# Reshaping a helical minibinder against a YaeQ family protein

A methionine sits among the strands of a YaeQ family protein from Catenovulum, offering a flexible, greasy side chain for a partner to rest against. This protein is our target, and the binder is a helical miniprotein of 65 residues. Nothing here is measured: all structures and binding effects are computational predictions.

Target sequence: MADGSTIIKADINVSHIDSQDFLTRSEILAVHQAESNQHLVQRILAWAIFRHQQLQMSKAICIGDEPDLFVKRNDVQFEHWIEVDQLSLDRLEKAEAKSEHVWLFYCDQQKAQKLHKLINKHPNLQLVEYDADLVESLSQLVSKNLSWSVMIDHDLLTVAAGDAFFQSKLTLFHPLTVPALDLIH

Starting binder: MRREIRRLRRELDEVERLGPELADQVDLIRVFIDEAERHGPTPSLTRRLRKQVRGAQQRLRELNQ

Predicted complex (target, then binder):
């Protein structure tokens, strides 16, 4: 089908403890038939966690050359290029050519293995690992109307999704100097 | 610990009363206060909630300047 997307309304309220930032994100999400619930959850979590007011989600998820989430610098360059679930070396090369910072948010360590081996050669690459149990649990709660409340305290992520309540840790991997780390803390 | 959580709820309600434009922030903190009461507050969660309420109180002071 040329248009195999479903529609999900997502309302996400986020509090960052150390910075005392409160962030409300509300969006109508098109979810392509090829996008798994695990990929969607990781995309929404990245959207909640990343503290840039200019953050956008791509409308062409699972296809095309666009990042999964991004912050534009101008018409042709990105301040932040954000990938969810996996990032191939070819795509990393393309992202770095167009972006000041590149991010991968993932939960499967095997999918990030090659990037971990190369991370010291890529000073503007950041890797953010979710707890796989959190992603699986939230994947089972995906519905047409999502309303999550998220509290972030350094590496501790607390999520309230309906009656469900989760606490888990994020793990951040980065080169020695990373000017963008404040966007998650 | 339940007394502390009830106190934080009352303080948060006062923030909302005095600063209705903070309602979304207050509602978010209230979600986690409700979860703390339902699941039993821990010292760690209580500290985080106290910090959140104080942050909302500070935001209220900034609005009134």
């Amino acid at each position: 089908m040329a248009d195999g997307s479903t529609i999900i309304k997502a309302d996400i309220n986020v509090s960052h403890i150390d910075s005392q930032d409160f962030l409300t994100r509300s969006e109508i999400l098109a979810v392509h038939q090829a996008e798994s619930n695990q990929h969607l959850v990781q995309r929404i979590l990245a959207w909640a966690i990343f503290r840039h007011q200019q953050l956008q989600m791509s409308k062409a998820i699972c296809i095309g050359d666009e990042p999964d989430l991004f912050v534009k610098r101008n018409d042709v360059q990105f301040e932040h290029w954000i990938e969810v679930d996996q990032l191939s070396l070819d795509r990393l090369e393309k992202a770095e050519a167009k972006s000041e910072h590149v991010w991968l948010f993932y939960c499967d360590q095997q999918k990030a293995q090659k990037l971990h081996k190369l991370i010291n050669k890529h000073p503007n690459l950041q890797l953010v690992e979710y707890d796989a149990d959190l992603v699986e649990s939230l994947s089972q709660l995906v519905s047409k109307n999502l309303s999550w409340s998220v509290m972030i305290d350094h590496d501790l992520l607390t999520v309230a999704a309906g009656d469900a309540f989760f606490q888990s840790k994020l793990t951040l991997f980065h080169p020695l100097t990373v000017p963008a780390l404040d966007l998650i803390h | 610990m339940r007394r502390e959580i009830r106190r934080l709820r009352r303080e948060l309600d006062e923030v909302e009363r005095l600063g209705p434009e903070l309602a979304d922030q207050v509602d978010l903190i209230r979600v986690f206060i409700d979860e703390a009461e339902r699941h039993g507050p821990t010292p760690s969660l209580t500290r985080r909630l106290r910090k959140q309420v104080r942050g909302a109180q500070q935001r209220l002071r900034e609005l009134n300047q």

The binder's second and third helices face that methionine, M151, and the surrounding strands and loops. Each variant makes one or more swaps in the current lead, initially the starting binder, and is compared with it.

## 1. Position 25

We begin with Q to F at position 25, in the second helix. In silico, the variant's affinity declines relative to the current lead. The binder's Q25 lies against target F22, so an aromatic partner sounds plausible, but the variant has no reliable docked arrangement. Having a ring nearby evidently does not guarantee useful stacking.

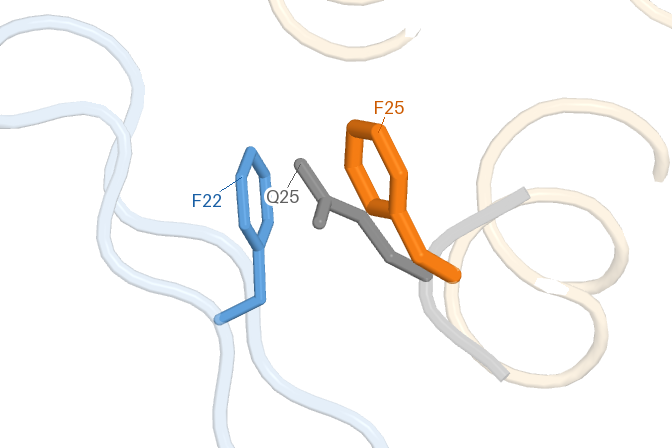
Q to F at position 25 beside target F22, with the old side chain in gray, the new one in orange and target residues in blue. In every panel, a dashed line is a polar contact in that particular model; the text goes by what most predictions agree on, which may be fewer bonds.

## 2. Positions 25 and 52

Next come Q to V at position 25 and Q to E at position 52. The predicted affinity is a step down from the current lead, and the binder's placement is uncertain. In the third helix, Q52 hydrogen-bonds to target S15 and touches I17 and M151. Glutamate cannot donate a hydrogen bond and brings charge near those greasy residues, a possible cost that we cannot separate from the valine's effect.

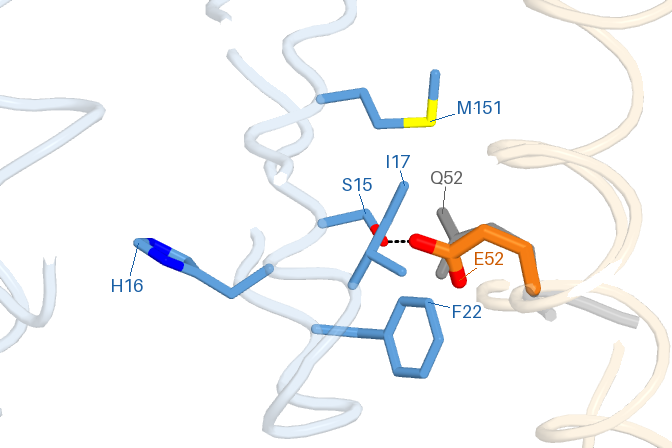
Q to E at position 52, with target S15, H16, I17, F22 and M151.

## 3. Positions 24 and 48

This variant combines D to E at position 24 with R to K at position 48. Its computed affinity for the target decreases. In the lead, D24 touches target F22, while R48 reaches from the third helix across target I17, M151, D153 and L156. Both swaps preserve charge, suggesting that length or shape matters, but no dependable complex emerges to show how.

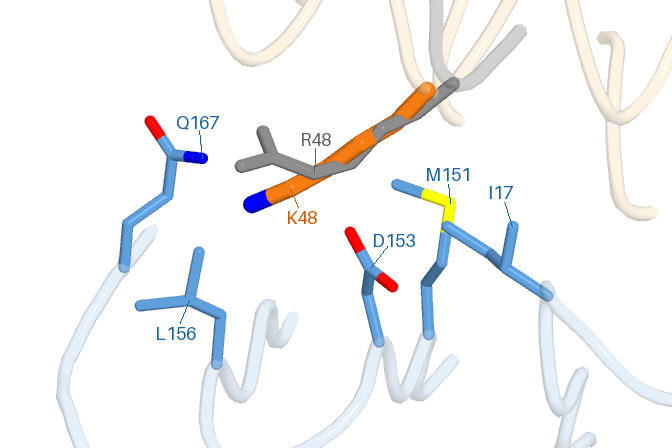
R to K at position 48, with target I17, M151, D153, L156 and Q167.

## 4. Positions 48 and 52

With R to N at position 48 and Q to S at position 52, predicted binding strength seems lower than for the current lead. Both original side chains cover target I17 and M151. Their short, polar replacements may leave that patch poorly covered, although the new contacts cannot be established.

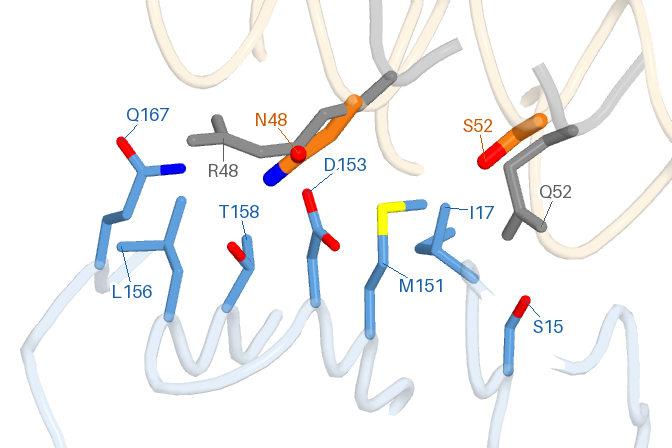
R to N at position 48 and Q to S at position 52, with target residues including S15, I17, M151 and D153.

## 5. Positions 31 and 48

The binder bearing V to L at position 31 and R to M at position 48 is predicted to stick less well than the current lead. V31, in the second helix, rests on target S149, where a larger residue could be awkward. Methionine keeps much of arginine's reach without its charge. The docking is too uncertain to blame either swap.

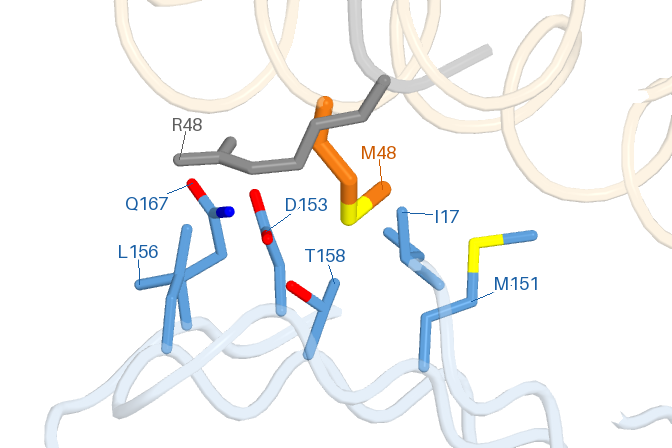
R to M at position 48, with target residues including I17, M151, D153 and L156.

## 6. Position 32

Here the only swap is F to Y at position 32, in the second helix. In silico, affinity falls far below that of the current lead. The binder's F32 nestles among target S149, V150, M151, T158, A160 and F165, whereas the tyrosine variant finds no convincing fit. The added hydroxyl may crowd this patch or be buried without a hydrogen-bond partner.

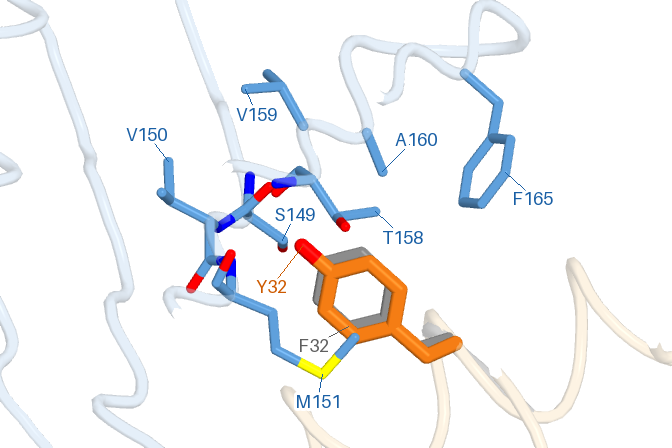
F to Y at position 32, overlaid on the earlier design's pose, with target residues including S149, M151, T158, A160 and F165.

## 7. Positions 28 and 32

Now L to M at position 28 accompanies F to Y at position 32. The predicted affinity marks a decline from the current lead. One helical turn from F32, the binder's L28 touches target N13, V14, S15, F22 and S149. A more flexible side chain there does not fully offset the tyrosine, and the binding geometry remains unresolved.

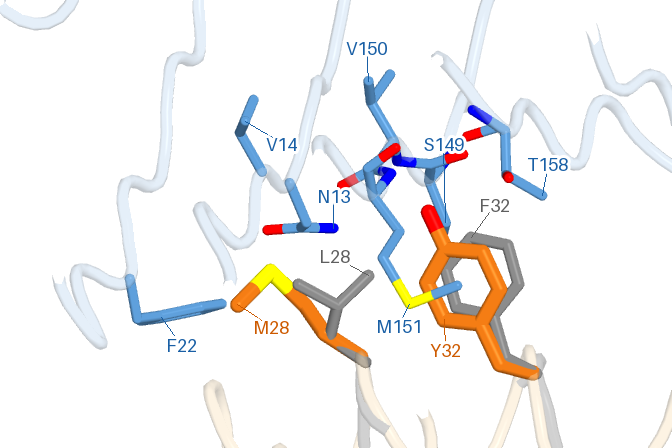
L to M at position 28 and F to Y at position 32, overlaid on the earlier design's pose, with target residues including N13, F22, S149 and M151.

## 8. Positions 25 and 48

This variant pairs Q to V at position 25 with R to L at position 48. Its modelled affinity is roughly maintained, and the lead stays unchanged. V25 still touches target F22, and L48 keeps target I17, M151 and D153 while losing L156. The binder's F32 also picks up target V159, and its K51 forms a salt bridge with target D153.

Arginine is therefore not essential at 48, perhaps because leucine supplies the nonpolar contact while K51 supplies the charge. The contacts do not explain why the variant with methionine there fares worse, and its accompanying swap differs too.

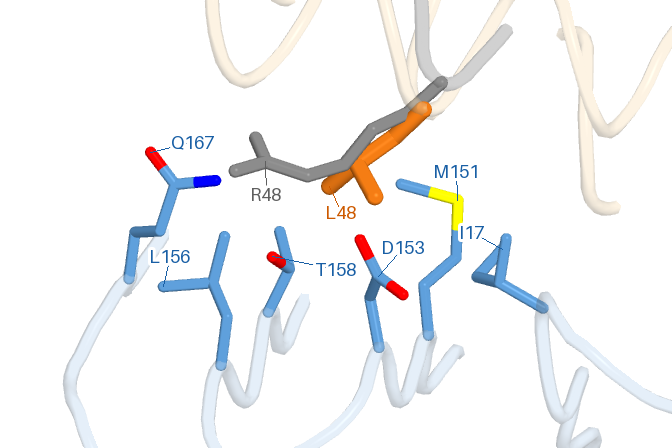
R to L at position 48, with target residues including I17, M151, D153 and L156.

## 9. Positions 25 and 57

For Q to F at position 25 together with Q to R at position 57, computed binding strength seems lower than for the current lead. Q57, in the third helix, has no lasting contact with the target, and this variant cannot be placed with confidence. The result echoes variant 1, so the phenylalanine next to target F22 is the likelier cause.

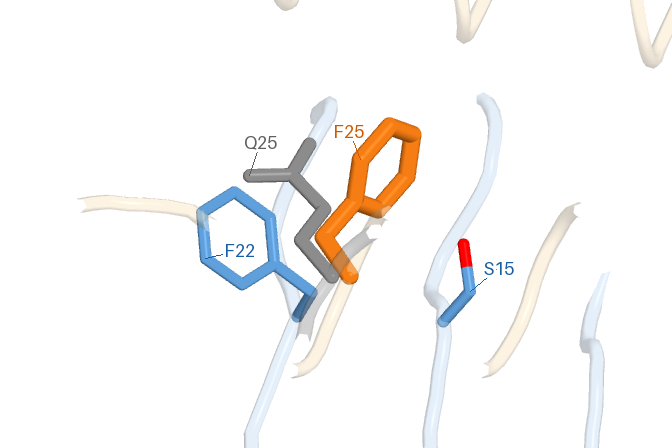
Q to F at position 25, with target S15 and F22.

## 10. Positions 51 and 52

The binder carrying K to R at position 51 and Q to Y at position 52 is expected to hold the target more weakly than the current lead. K51 touches target I17 and forms a salt bridge with D18. Arginine keeps that charge, while a bulky tyrosine may disrupt the hydrogen bond to target S15. Without a trustworthy model of the complex, this remains a guess.

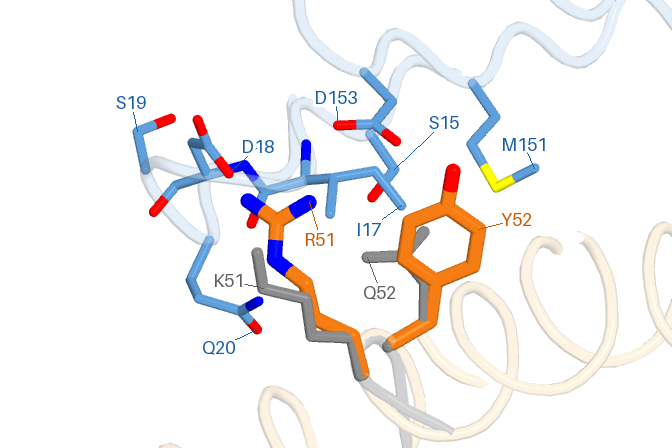
K to R at position 51 and Q to Y at position 52, overlaid on the earlier design's pose, with target residues including S15, I17, D18 and M151.

## 11. Position 59

We turn to R to S at position 59, late in the third helix. In silico, affinity is on par with the current lead, which is kept. Neither residue engages the target consistently, which probably explains the tolerance. The binder's F32 loses touch with target A160, at no evident cost.

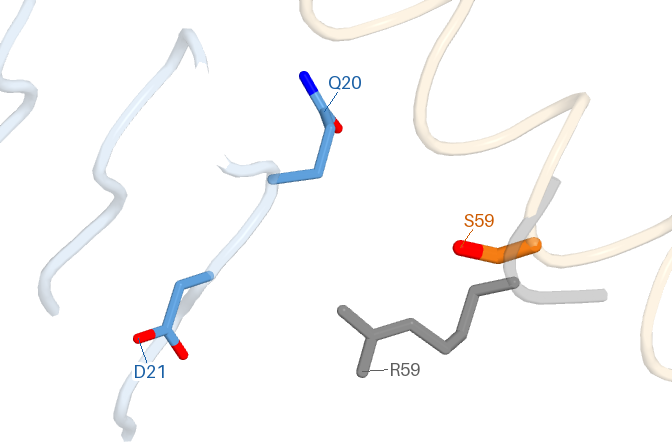
R to S at position 59, with target Q20 and D21.

## 12. Position 32

For F to A at position 32, the affinity prediction is a decline from the current lead. Alanine removes the ring that covers target M151 and its neighbours, and no clear binding mode remains. Together with the tyrosine result, this suggests a patch that needs filling but is particular about what fills it.

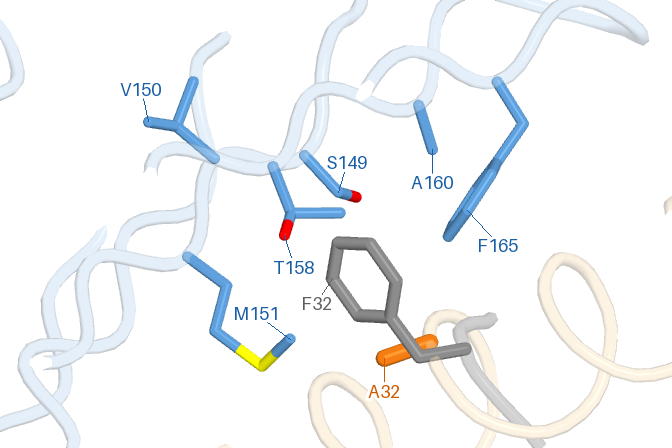
F to A at position 32, with target S149, V150, M151, T158, A160 and F165.

## 13. Positions 32 and 51

With F to V at position 32 and K to P at position 51, predicted affinity decreases sharply, and the docking is unreliable. Valine is hydrophobic but probably too short to replace the ring. Proline removes the charge that pairs with target D18 and may kink the third helix. Either swap could contribute.

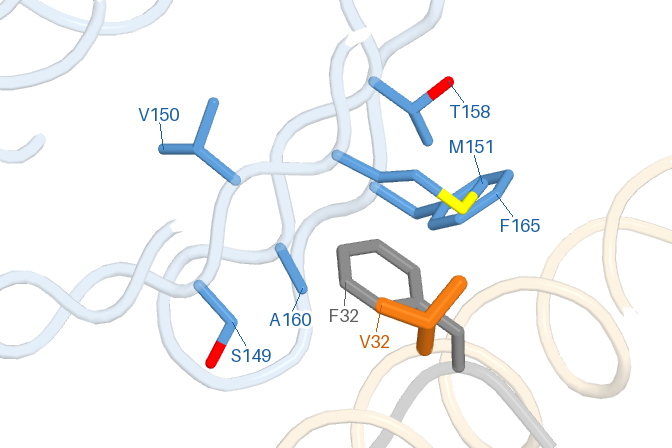
F to V at position 32, overlaid on the earlier design's pose, with target residues including S149, M151, T158 and F165.

## 14. Position 45

After L to F at position 45, in the third helix, predicted binding strength seems higher than for the current lead. Leucine only grazes target M151 and F165, whereas phenylalanine settles against both. The larger ring probably fills spare room between hydrophobic surfaces, outweighing the contact that the binder's R48 loses with target L156. This variant becomes the current lead.

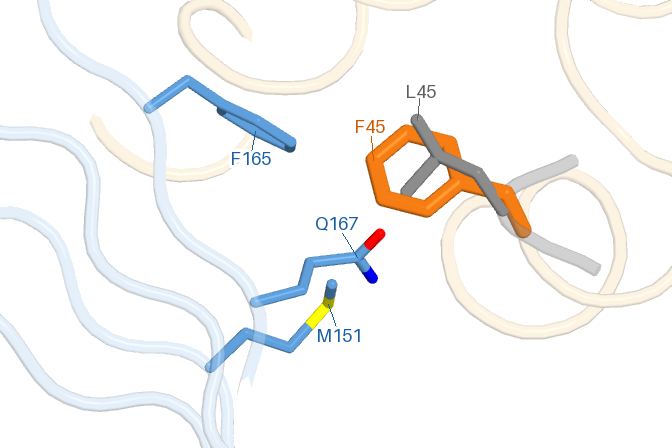
L to F at position 45, with target M151, F165 and Q167.

## 15. Positions 35 and 39

The binder bearing E to H at position 35 and H to R at position 39, both in the second helix, is predicted to stick better than the current lead. E35 simply rests on target F165. H35 keeps that contact, touches target D163 and hydrogen-bonds to the backbone of G162. Where H39 has no consistent partner, R39 hydrogen-bonds to the backbone of target D163 and lies against F165.

Loops often leave backbone groups free for such bonds, and shedding a negative charge near D163 may help too. A backbone hydrogen bond between binder K51 and target Q20 disappears. Both swaps join F45 in the lead, with their separate contributions unknown.

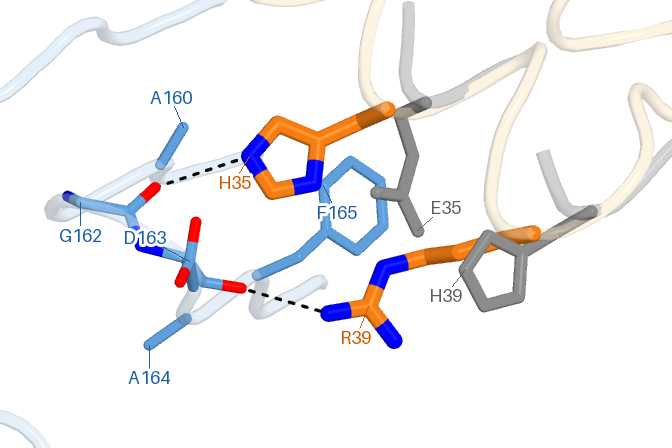
E to H at position 35 and H to R at position 39, with target A160, G162, D163, A164 and F165.

## 16. Positions 25 and 28

This variant combines Q to R at position 25 with L to D at position 28. In silico, its affinity improves greatly over the current lead. R25 keeps the contact with target F22 and adds a hydrogen bond to the backbone of Q20. D28 gives up leucine's contacts with target V14 and S15, still touches N13 and F22, and hydrogen-bonds to N13 and S149.

Elsewhere, binder Q52 gains a hydrogen bond to target Q20, and binder R48 gains contact with I17. Binder V31 leaves target S149, F32 leaves F165, and K51 loses its salt bridge with D18. Matching polar target groups with polar partners plausibly outweighs these losses, though neither swap is tested alone. Both are carried forward.

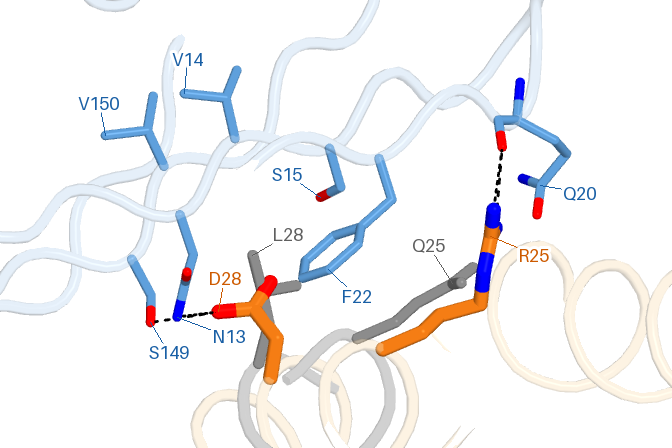
Q to R at position 25 and L to D at position 28, with target residues including N13, S15, Q20, F22 and S149.

## What this target asks of a binder

The best design overall is variant 16, which carries R25, D28, H35, R39 and F45. It has a confidently modelled interface and is predicted to bind far better than the starting binder.

Final binder: MRREIRRLRRELDEVERLGPELADRVDDIRVFIDHAERRGPTPSFTRRLRKQVRGAQQRLRELNQ

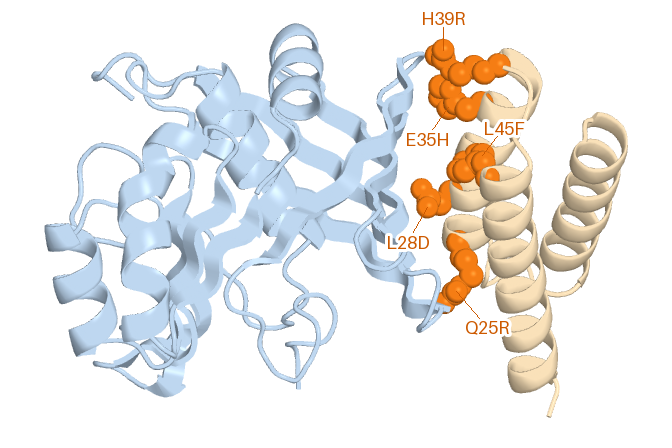
The final complex, with the target in pale blue, the binder in pale orange and side chains that differ from the start as orange spheres.

The predictions favor a hydrophobic centre with two binder phenylalanines on target M151. F32 also covers target S149, V150, T158 and A160, while F45 reaches T158 and F165.

Around that centre, they favor hydrogen-bonding side chains, with the evidence coming from paired swaps. On one side, binder R25 and D28 flank target F22 and bond to the Q20 backbone, N13 and S149. On the other, binder H35 and R39 bond to the loop backbone at target G162 and D163. The binder's Q52 is worth keeping for target S15 and Q20. Position 48 suits a side chain that covers target I17 and M151: arginine does so while forming a salt bridge with D153, and leucine is tolerated in one pairing.

The predictions argue against tyrosine or small residues at binder position 32 and phenylalanine at 25. They also counsel caution over replacing Q52 or putting proline in the third helix, although those swaps appear only in combinations.